# Pairing with two strand edges of a bacterial enzyme

An exposed β-strand offers hydrogen bonds through its backbone, which is chemically much the same in every protein. To recognize one particular edge, a binder must also suit the side chains around it. The target here, a bacterial secondary thiamine-phosphate synthase enzyme, presented two such edges, with nonpolar surface between them and charged groups nearby. All structures and outcomes were computed by a predictive model, not measured in an assay.

Target sequence: MHVFIKHTSASLTINENADPSVRTDFESHFNHMVPEDQLYYTHTMEGSDDMPSHLKSSILGSSISIPITDGQLNLGTWQGIYLCEHRNRGGGRSVIVTIHGDDCRN

Starting minibinder, 93 residues: GRRWYELDLAALNRVLNLLHRLGRALRAEGRDVVLDAPSKVYTRLGDPPVHEFLTRITLRRRADGAVLRQYEFRWSTAGRPFPAFEEVLAALR

Structure prediction before any mutation:
């Protein structure tokens, strides 16, 4: 299964699905690593969160691939698929999920 | 707001299970075919978030990849239901 996000200001990742503190710490860390309103940002007309969102999106990435075994997603017990929203007001997000039928031999 | 939204794995598995059942049924009828199911997912922000799907199933001949049939449907985690297997199978025959 292939998952692709059709945005430049949101991303996809696989991470822990058990403890929400992991995601809280990731959000805080990425805000520290990619702060708003830096003097070297020239892309400033779409709000202070926009240029950081592009940077975060490029760091985390736009696609993931998940193996299919015996008709099921072969994820580890603690693995979730995450849409990472980097904008304060990003609205809805579009993701393309693609599954090829050849994964179903036998 | 800024946060990580978990995609609904159960919802994704429903599409996967539909493709597996369709593929088995069509091959049992002697057809040498491949199925693709690109889905568009629109996530509305909320607590919990609502995932809205537009799923397009494409039936292709294995030998050359030619498109034989397409079936498109909308469904959501909190609204329009997932279609019955027999409805989708009939549309792809």
């Amino acid at each position: 299964m292939h998952v692709f996000i059709k945005h430049t200001s949101a991303s996809l990742t696989i991470n822990e699905n058990a403890d929400p503190s992991v995601r809280t710490d990731f959000e805080s860390h990425f805000n520290h690593m990619v702060p708003e309103d830096q003097l070297y940002y020239t892309h400033t007309m779409e709000g202070s969160d926009d240029m950081p969102s592009h940077l975060k999106s490029s760091i985390l990435g736009s696609s993931i691939s998940i193996p299919i075994t015996d008709g099921q997603l072969n994820l580890g017990t603690w693995q979730g698929i995450y849409l990472c929203e980097h904008r304060n007001r990003g609205g809805g997000r579009s993701v393309i999920v693609t599954i090829h039928g050849d994964d179903c031999r036998n | 707001g800024r946060r990580w939204y978990e995609l609904d794995l159960a919802a994704l598995n429903r599409v996967l299970n539909l493709l597996h059942r369709l593929g088995r049924a069509l091959r049992a009828e002697g057809r040498d075919v491949v199925l693709d199911a690109p889905s568009k997912v629109y996530t509305r922000l909320g607590d919990p978030p609502v995932h809205e799907f537009l799923t397009r199933i494409t039936l292709r001949r294995r030998a050359d990849g030619a498109v034989l049939r397409q079936y498109e449907f909308r469904w959501s985690t909190a609204g329009r239901p997932f279609p019955a297997f027999e409805e989708v199978l009939a549309a792809l025959r």

The binder's first strand and adjoining loop paired with target I81, L83 and E85, while its second strand ran along target R93 to G101. Its first helix laid L9, L12, V15, L16 and L19 against a patch that included target I68, L73, L75, V97 and I99. Each mutant was compared with the template, meaning the best design up to that point. All mutations were in the binder.

## The two paired strands

E6D shortened a first-strand glutamate that rested against target Y82. Per the model, it probably did not alter affinity. The aspartate hydrogen-bonded to target N17 instead, apparently trading one contact for another of similar worth.

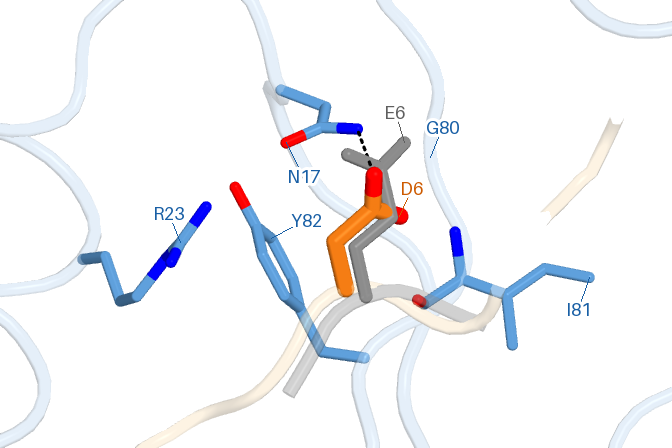
E6D near target N17, R23 and Y82, with the old side chain gray, the new one orange and target residues blue. Only one of the repeated predictions is pictured each time, with dashes for its possible hydrogen bonds; only those that persist from model to model count as bonds in the text.

P38Q replaced a second-strand proline that only grazed target V97 and T98. Under this mutation, predicted binding was better, and the mutant became the template. The glutamine lay against target I96 and hydrogen-bonded to target T98, while binder D36 gained a hydrogen bond to the backbone of target G101. Proline lacks an amide hydrogen and fits poorly within most strands, so a more regular backbone may have helped alongside the new contacts.

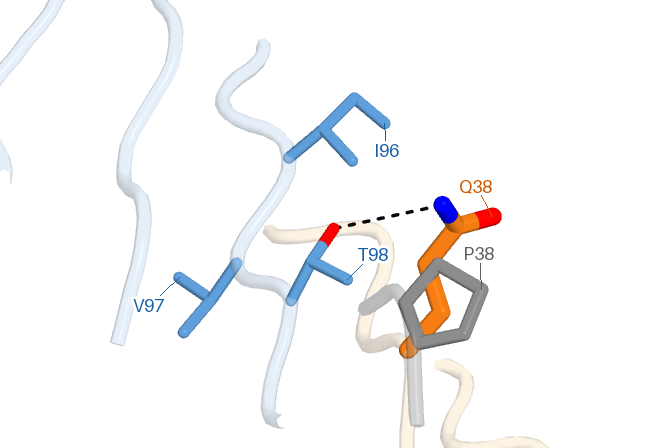
P38Q beside target I96, V97 and T98.

D36H exchanged the aspartate bonded to target G101 for histidine. Modelled engagement of the target waned, and D36 was retained. The ring leaned on target H100 but gave up the hydrogen bond. A carboxylate is a good partner for a backbone amide, and in this template the ring contact was probably a poor substitute.

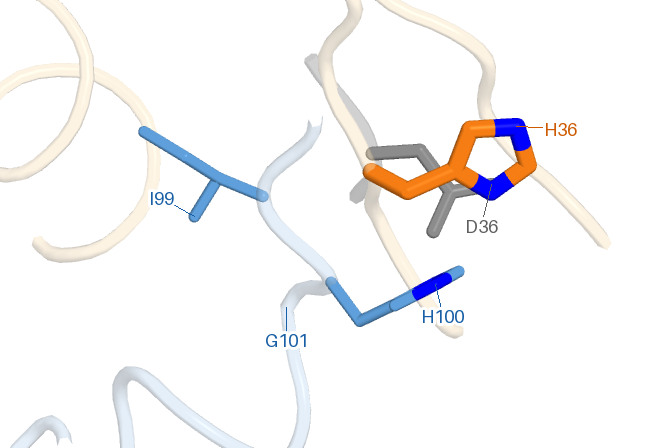
D36H beside target I99, H100 and G101.

W4Y altered a first-strand tryptophan surrounded by target T13, N15, R23, F26, Y82 and C84. The prediction placed it level with the template. Tyrosine met target F26, E27 and C84 and hydrogen-bonded to target H86, which may have made up for the smaller ring.

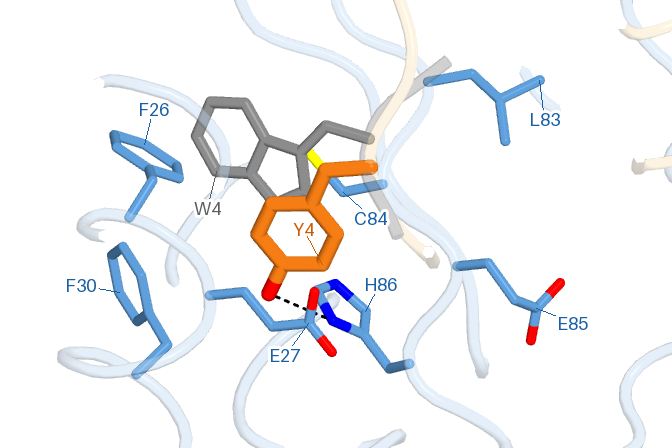
W4Y among target F26, E27, C84 and H86.

## The helix rim and the first strand

H20R lengthened a helix residue that made only slight contact with target C104 and R105. With this mutation made, the binder was expected to bind equally well. Arginine reached target G71 and C104 and bonded to the backbone of target N106. Chain ends are often mobile, so a bond to this terminal residue may have been worth little.

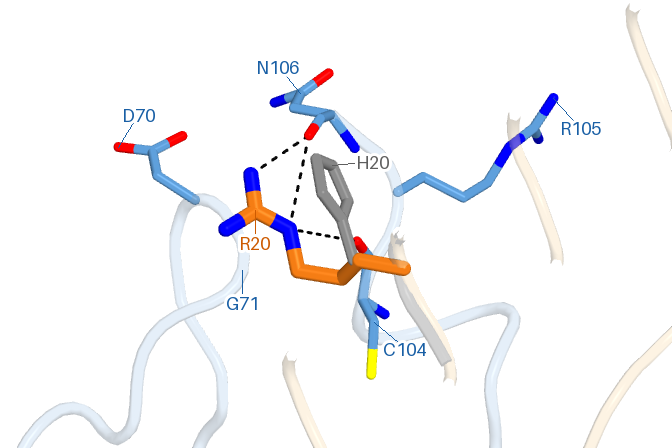
H20R near target G71, C104, R105 and N106.

R3V changed a residue whose backbone paired with target E85. Per the model, affinity probably stayed the same. Valine kept the pairing, suggesting that this position contributed mainly through its backbone.

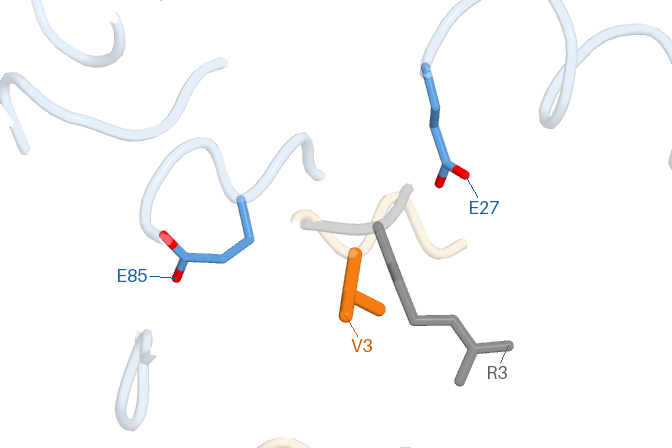
R3V with target E27 and E85.

E6Y put an aromatic ring in place of the glutamate lying on target Y82. Under this mutation, computed binding was unaffected. Tyrosine touched target N17, R23 and Y82 and hydrogen-bonded to the backbone of target E16 and N17. Stripping water from these polar groups may have cost as much as the added contacts returned.

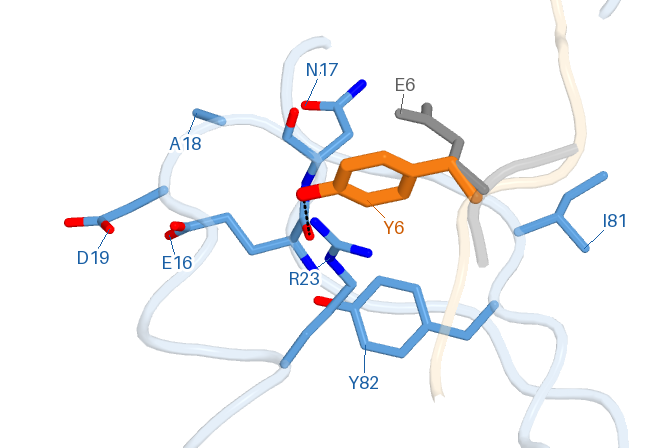
E6Y among target E16, N17, R23 and Y82.

W4Y+R62K changed both the tryptophan beside target F26 and a loop arginine that formed a salt bridge with target D102. Predicted engagement persisted unchanged. Tyrosine again bonded to target H86, and the lysine found no lasting partner. A new salt bridge between binder E6 and target R23 may have compensated, or the lost bridge may have mattered little.

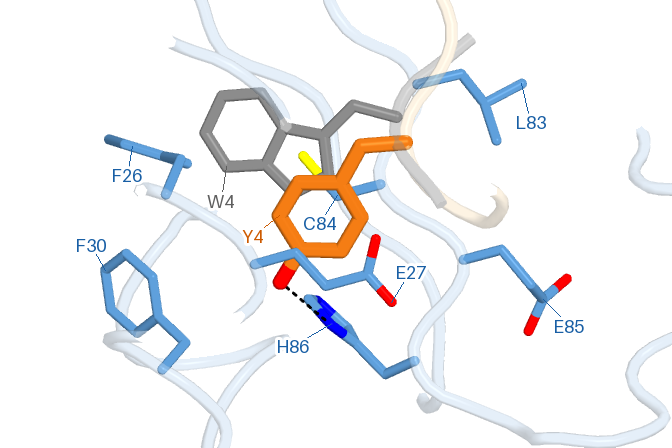
The W4Y mutation with target F26, E27, C84 and H86.

## Side chains along the sheet and the helix face

T43V replaced a second-strand threonine whose backbone paired with target R93. The model placed the mutant above the template, and it was carried forward with P38Q. Valine preserved the pairing and added contact with target L83. Binder L45 gained a backbone hydrogen bond to target G91, although binder R62 lost its salt bridge. Valine has nearly the shape of threonine, with a methyl for the hydroxyl, and probably suited the neighboring leucine better.

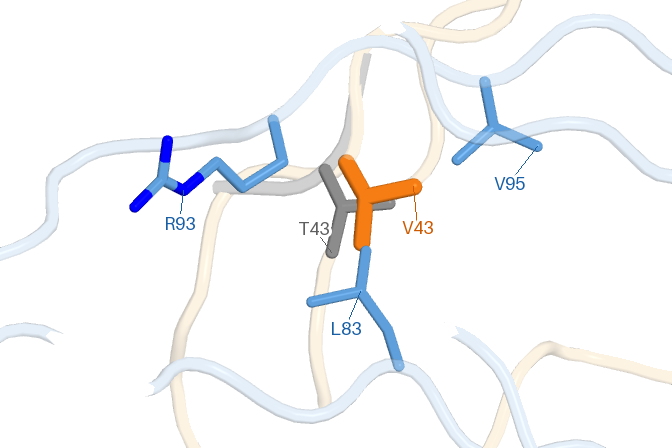
T43V beside target L83, R93 and V95.

E6D was made in this new template, again shortening the glutamate on target Y82. The resulting binder was expected to bind equally well. This time the aspartate formed a salt bridge with target R23, suggesting that the position had several roughly equivalent partners.

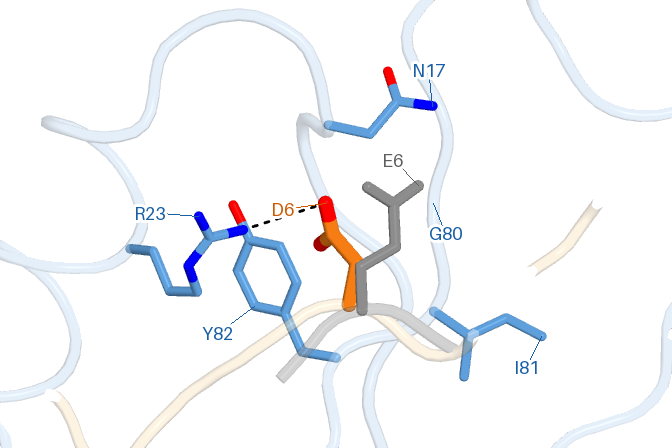
E6D with target N17, R23 and Y82.

V15L+L16N altered the helix face, where V15 touched target I99 and L16 touched target I68, Q72, L73, I99 and C104. Per the model, the pair probably left affinity as it was. The new leucine scarcely reached target I99, and the asparagine lay against target I68 and G71. Hydrogen bonds gained elsewhere, including one from binder N13 to the backbone of target L73, may have offset the thinner packing.

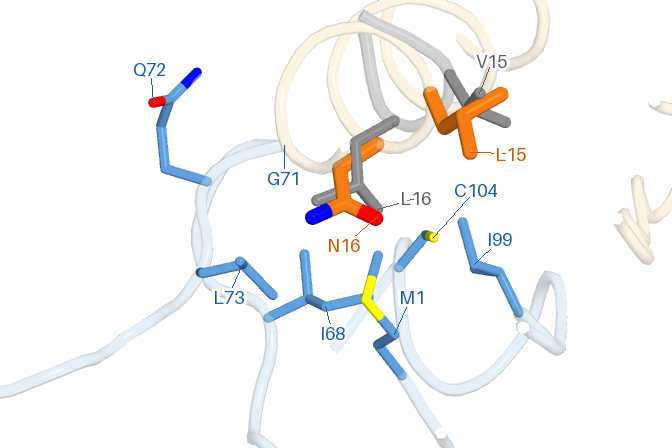
V15L+L16N facing target I68, G71, L73 and I99.

K40E reversed the charge of a second-strand residue resting on target I96. Under this mutation, predicted binding was unaffected. Glutamate kept that contact and formed a salt bridge with target K6. Surface ion pairs compete with water, which may explain why complementary charge brought no gain.

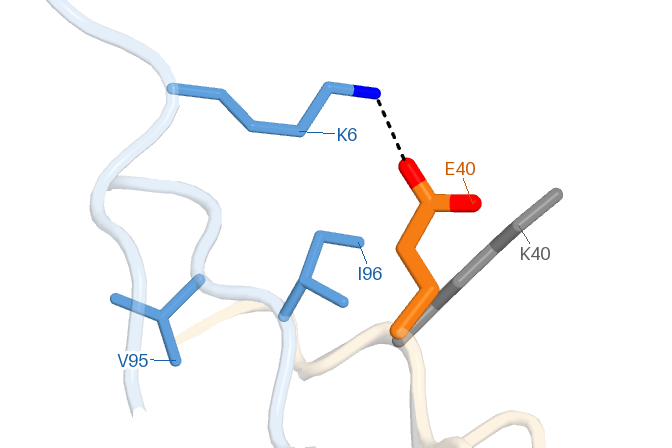
K40E near target K6, V95 and I96.

R44H replaced an arginine that merely brushed target G91 and G92. Computed engagement held steady. Histidine was just as peripheral, so neither side chain seemed to contribute much, although neighboring binder L45 gained contact with target L83.

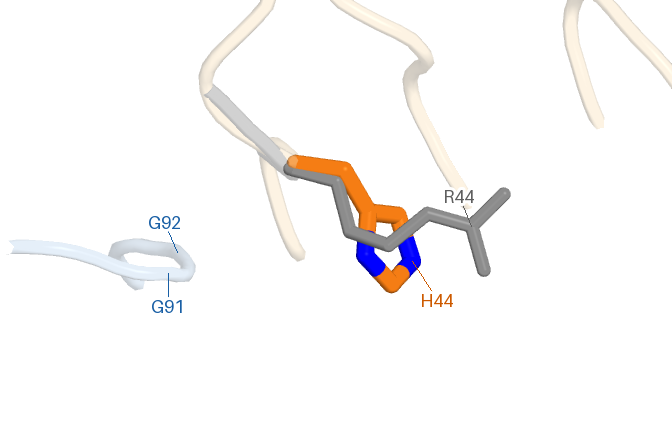
R44H beside target G91 and G92.

## The binder's amino terminus

R2D+W4F changed an arginine that by then hardly touched target E27, together with the tryptophan set among target T13, N15, R23, F26, Y82 and C84. The prediction ranked the pair level with the template. Aspartate formed a salt bridge with target K56 and hydrogen bonds with target E27 and H86. Phenylalanine kept the tryptophan's contacts except those with target T13 and N15, so gains and losses may have cancelled.

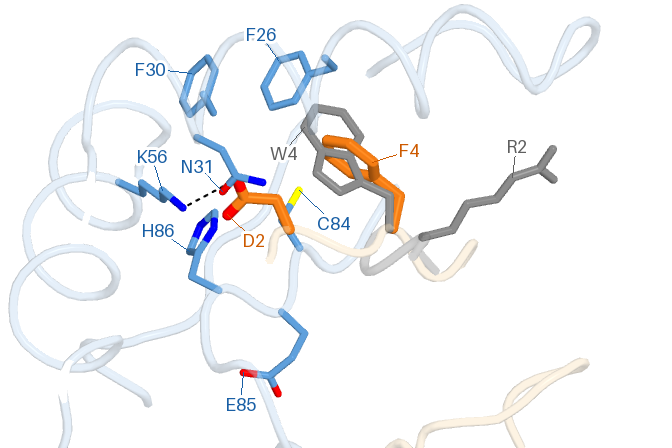
R2D+W4F among target F26, K56, C84 and H86.

R2E+W4N replaced the same loosely engaged arginine and enclosed tryptophan with glutamate and asparagine. With both mutations made, the binder was expected to bind better, and it became the template. Glutamate bridged to target K56, hydrogen-bonded to target H86 and lay along target E27 and F30. Asparagine stayed against target R23, F26 and C84 and made backbone-mediated hydrogen bonds with target R23 and E27. The backbone of binder G1 also bonded to target K56 and N88.

The salt bridge alone was an unlikely explanation, since R2D+W4F had formed it too. The longer acid and the small amide may together have seated this segment more closely, but neither mutation was tested alone.

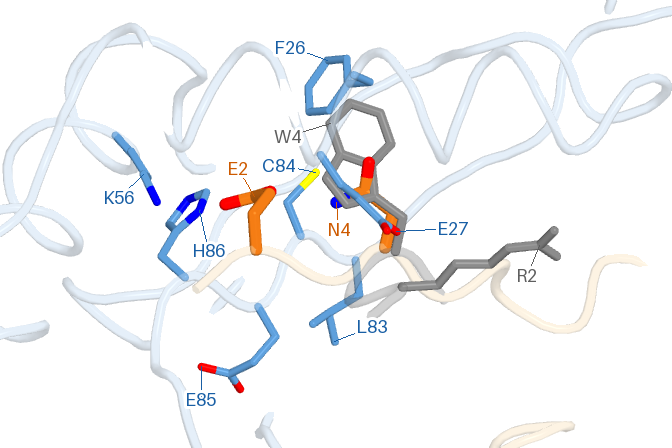
R2E+W4N among target F26, E27, K56 and H86.

## Where the second strand meets the helix

S39W enlarged a serine whose backbone paired with target V97. Per the model, it probably lowered affinity by a wide margin, and serine was kept. Tryptophan maintained the pairing and covered target M1, V97 and I99, but binder L12 and V15 lost their contacts with those same residues. The ring apparently wedged into space that the binder's own helix had filled.

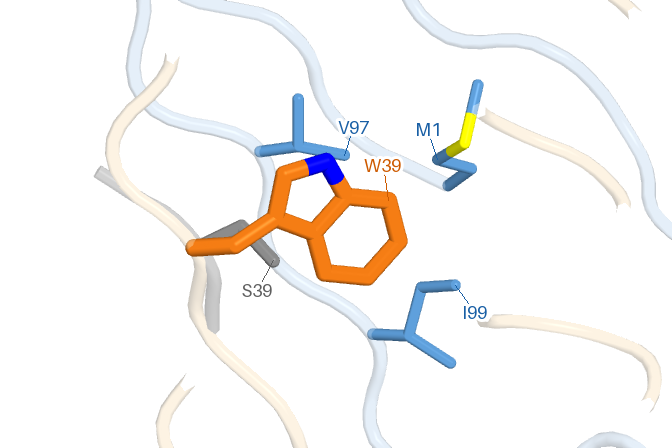
S39W against target M1, V97 and I99.

D36K+V43L changed an aspartate that now only skirted target I99, H100 and G101, and the valine on target L83. Under this pair, modelled binding was unaffected. Lysine lay against target T98 and H100, while leucine kept the valine's contacts. The aspartate's earlier hydrogen bond was already absent from this template, which may explain why it could be replaced here.

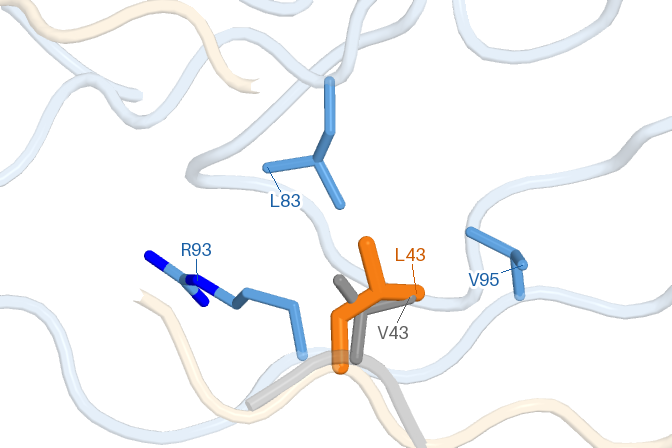
The V43L mutation with target L83, R93 and V95.

L16Q+V43I altered the helix leucine touching target I68, G71, Q72, L73, I99 and C104, along with the valine on target L83. Predicted engagement persisted unchanged. Glutamine retained only target I68, G71 and I99, whereas isoleucine touched target V95 as well as L83. Each change may have been tolerated, or their effects may have balanced.

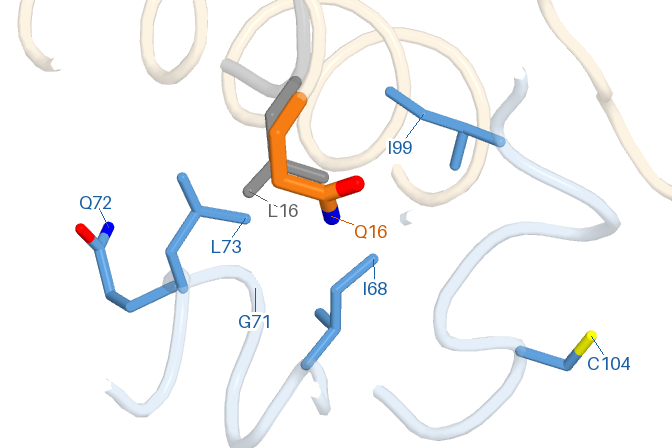
The L16Q mutation facing target I68, G71, L73 and I99.

## The assembled interface

The best design carried R2E+W4N+P38Q+T43V. Its predicted binding ranked far above that of the starting design, and its interface was modelled with confidence.

Final sequence: GERNYELDLAALNRVLNLLHRLGRALRAEGRDVVLDAQSKVYVRLGDPPVHEFLTRITLRRRADGAVLRQYEFRWSTAGRPFPAFEEVLAALR

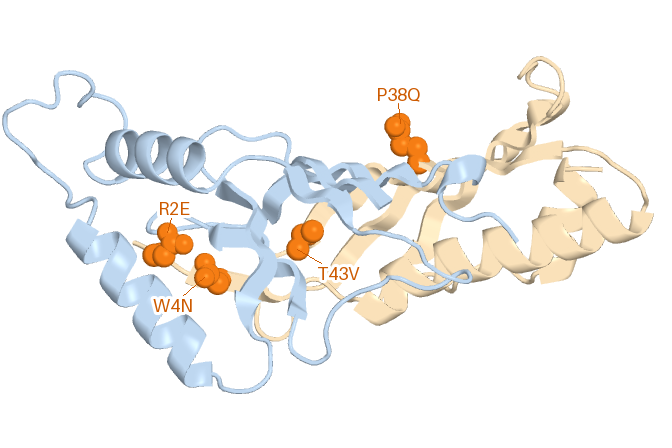
The whole final complex, with the target pale blue, the binder pale orange and the side chains that differ from the start as orange spheres.

The predictions favored a binder that paired with both target edges, through the backbones of binder positions 3, 5 and 7 and the odd-numbered positions from 35 to 45. A largely aliphatic helix face at positions 9, 12, 15, 16 and 19 covered the surface between them, although position 16 tolerated amides in double mutants.

On that framework, the model preferred glutamine to proline at binder position 38, beside target I96 and T98, and an aliphatic side chain at position 43, against target L83. It favored glutamate at position 2 and asparagine at position 4 as a pair, near target K56, H86 and R23. Added polar contacts from binder positions 6, 20 and 40 brought no predicted advantage, nor did the side-chain changes at 3 and 44. The choices to avoid were histidine in place of a hydrogen-bonded aspartate at position 36 and, above all, bulk at position 39, where a small residue appeared to leave room for the helix to reach the target.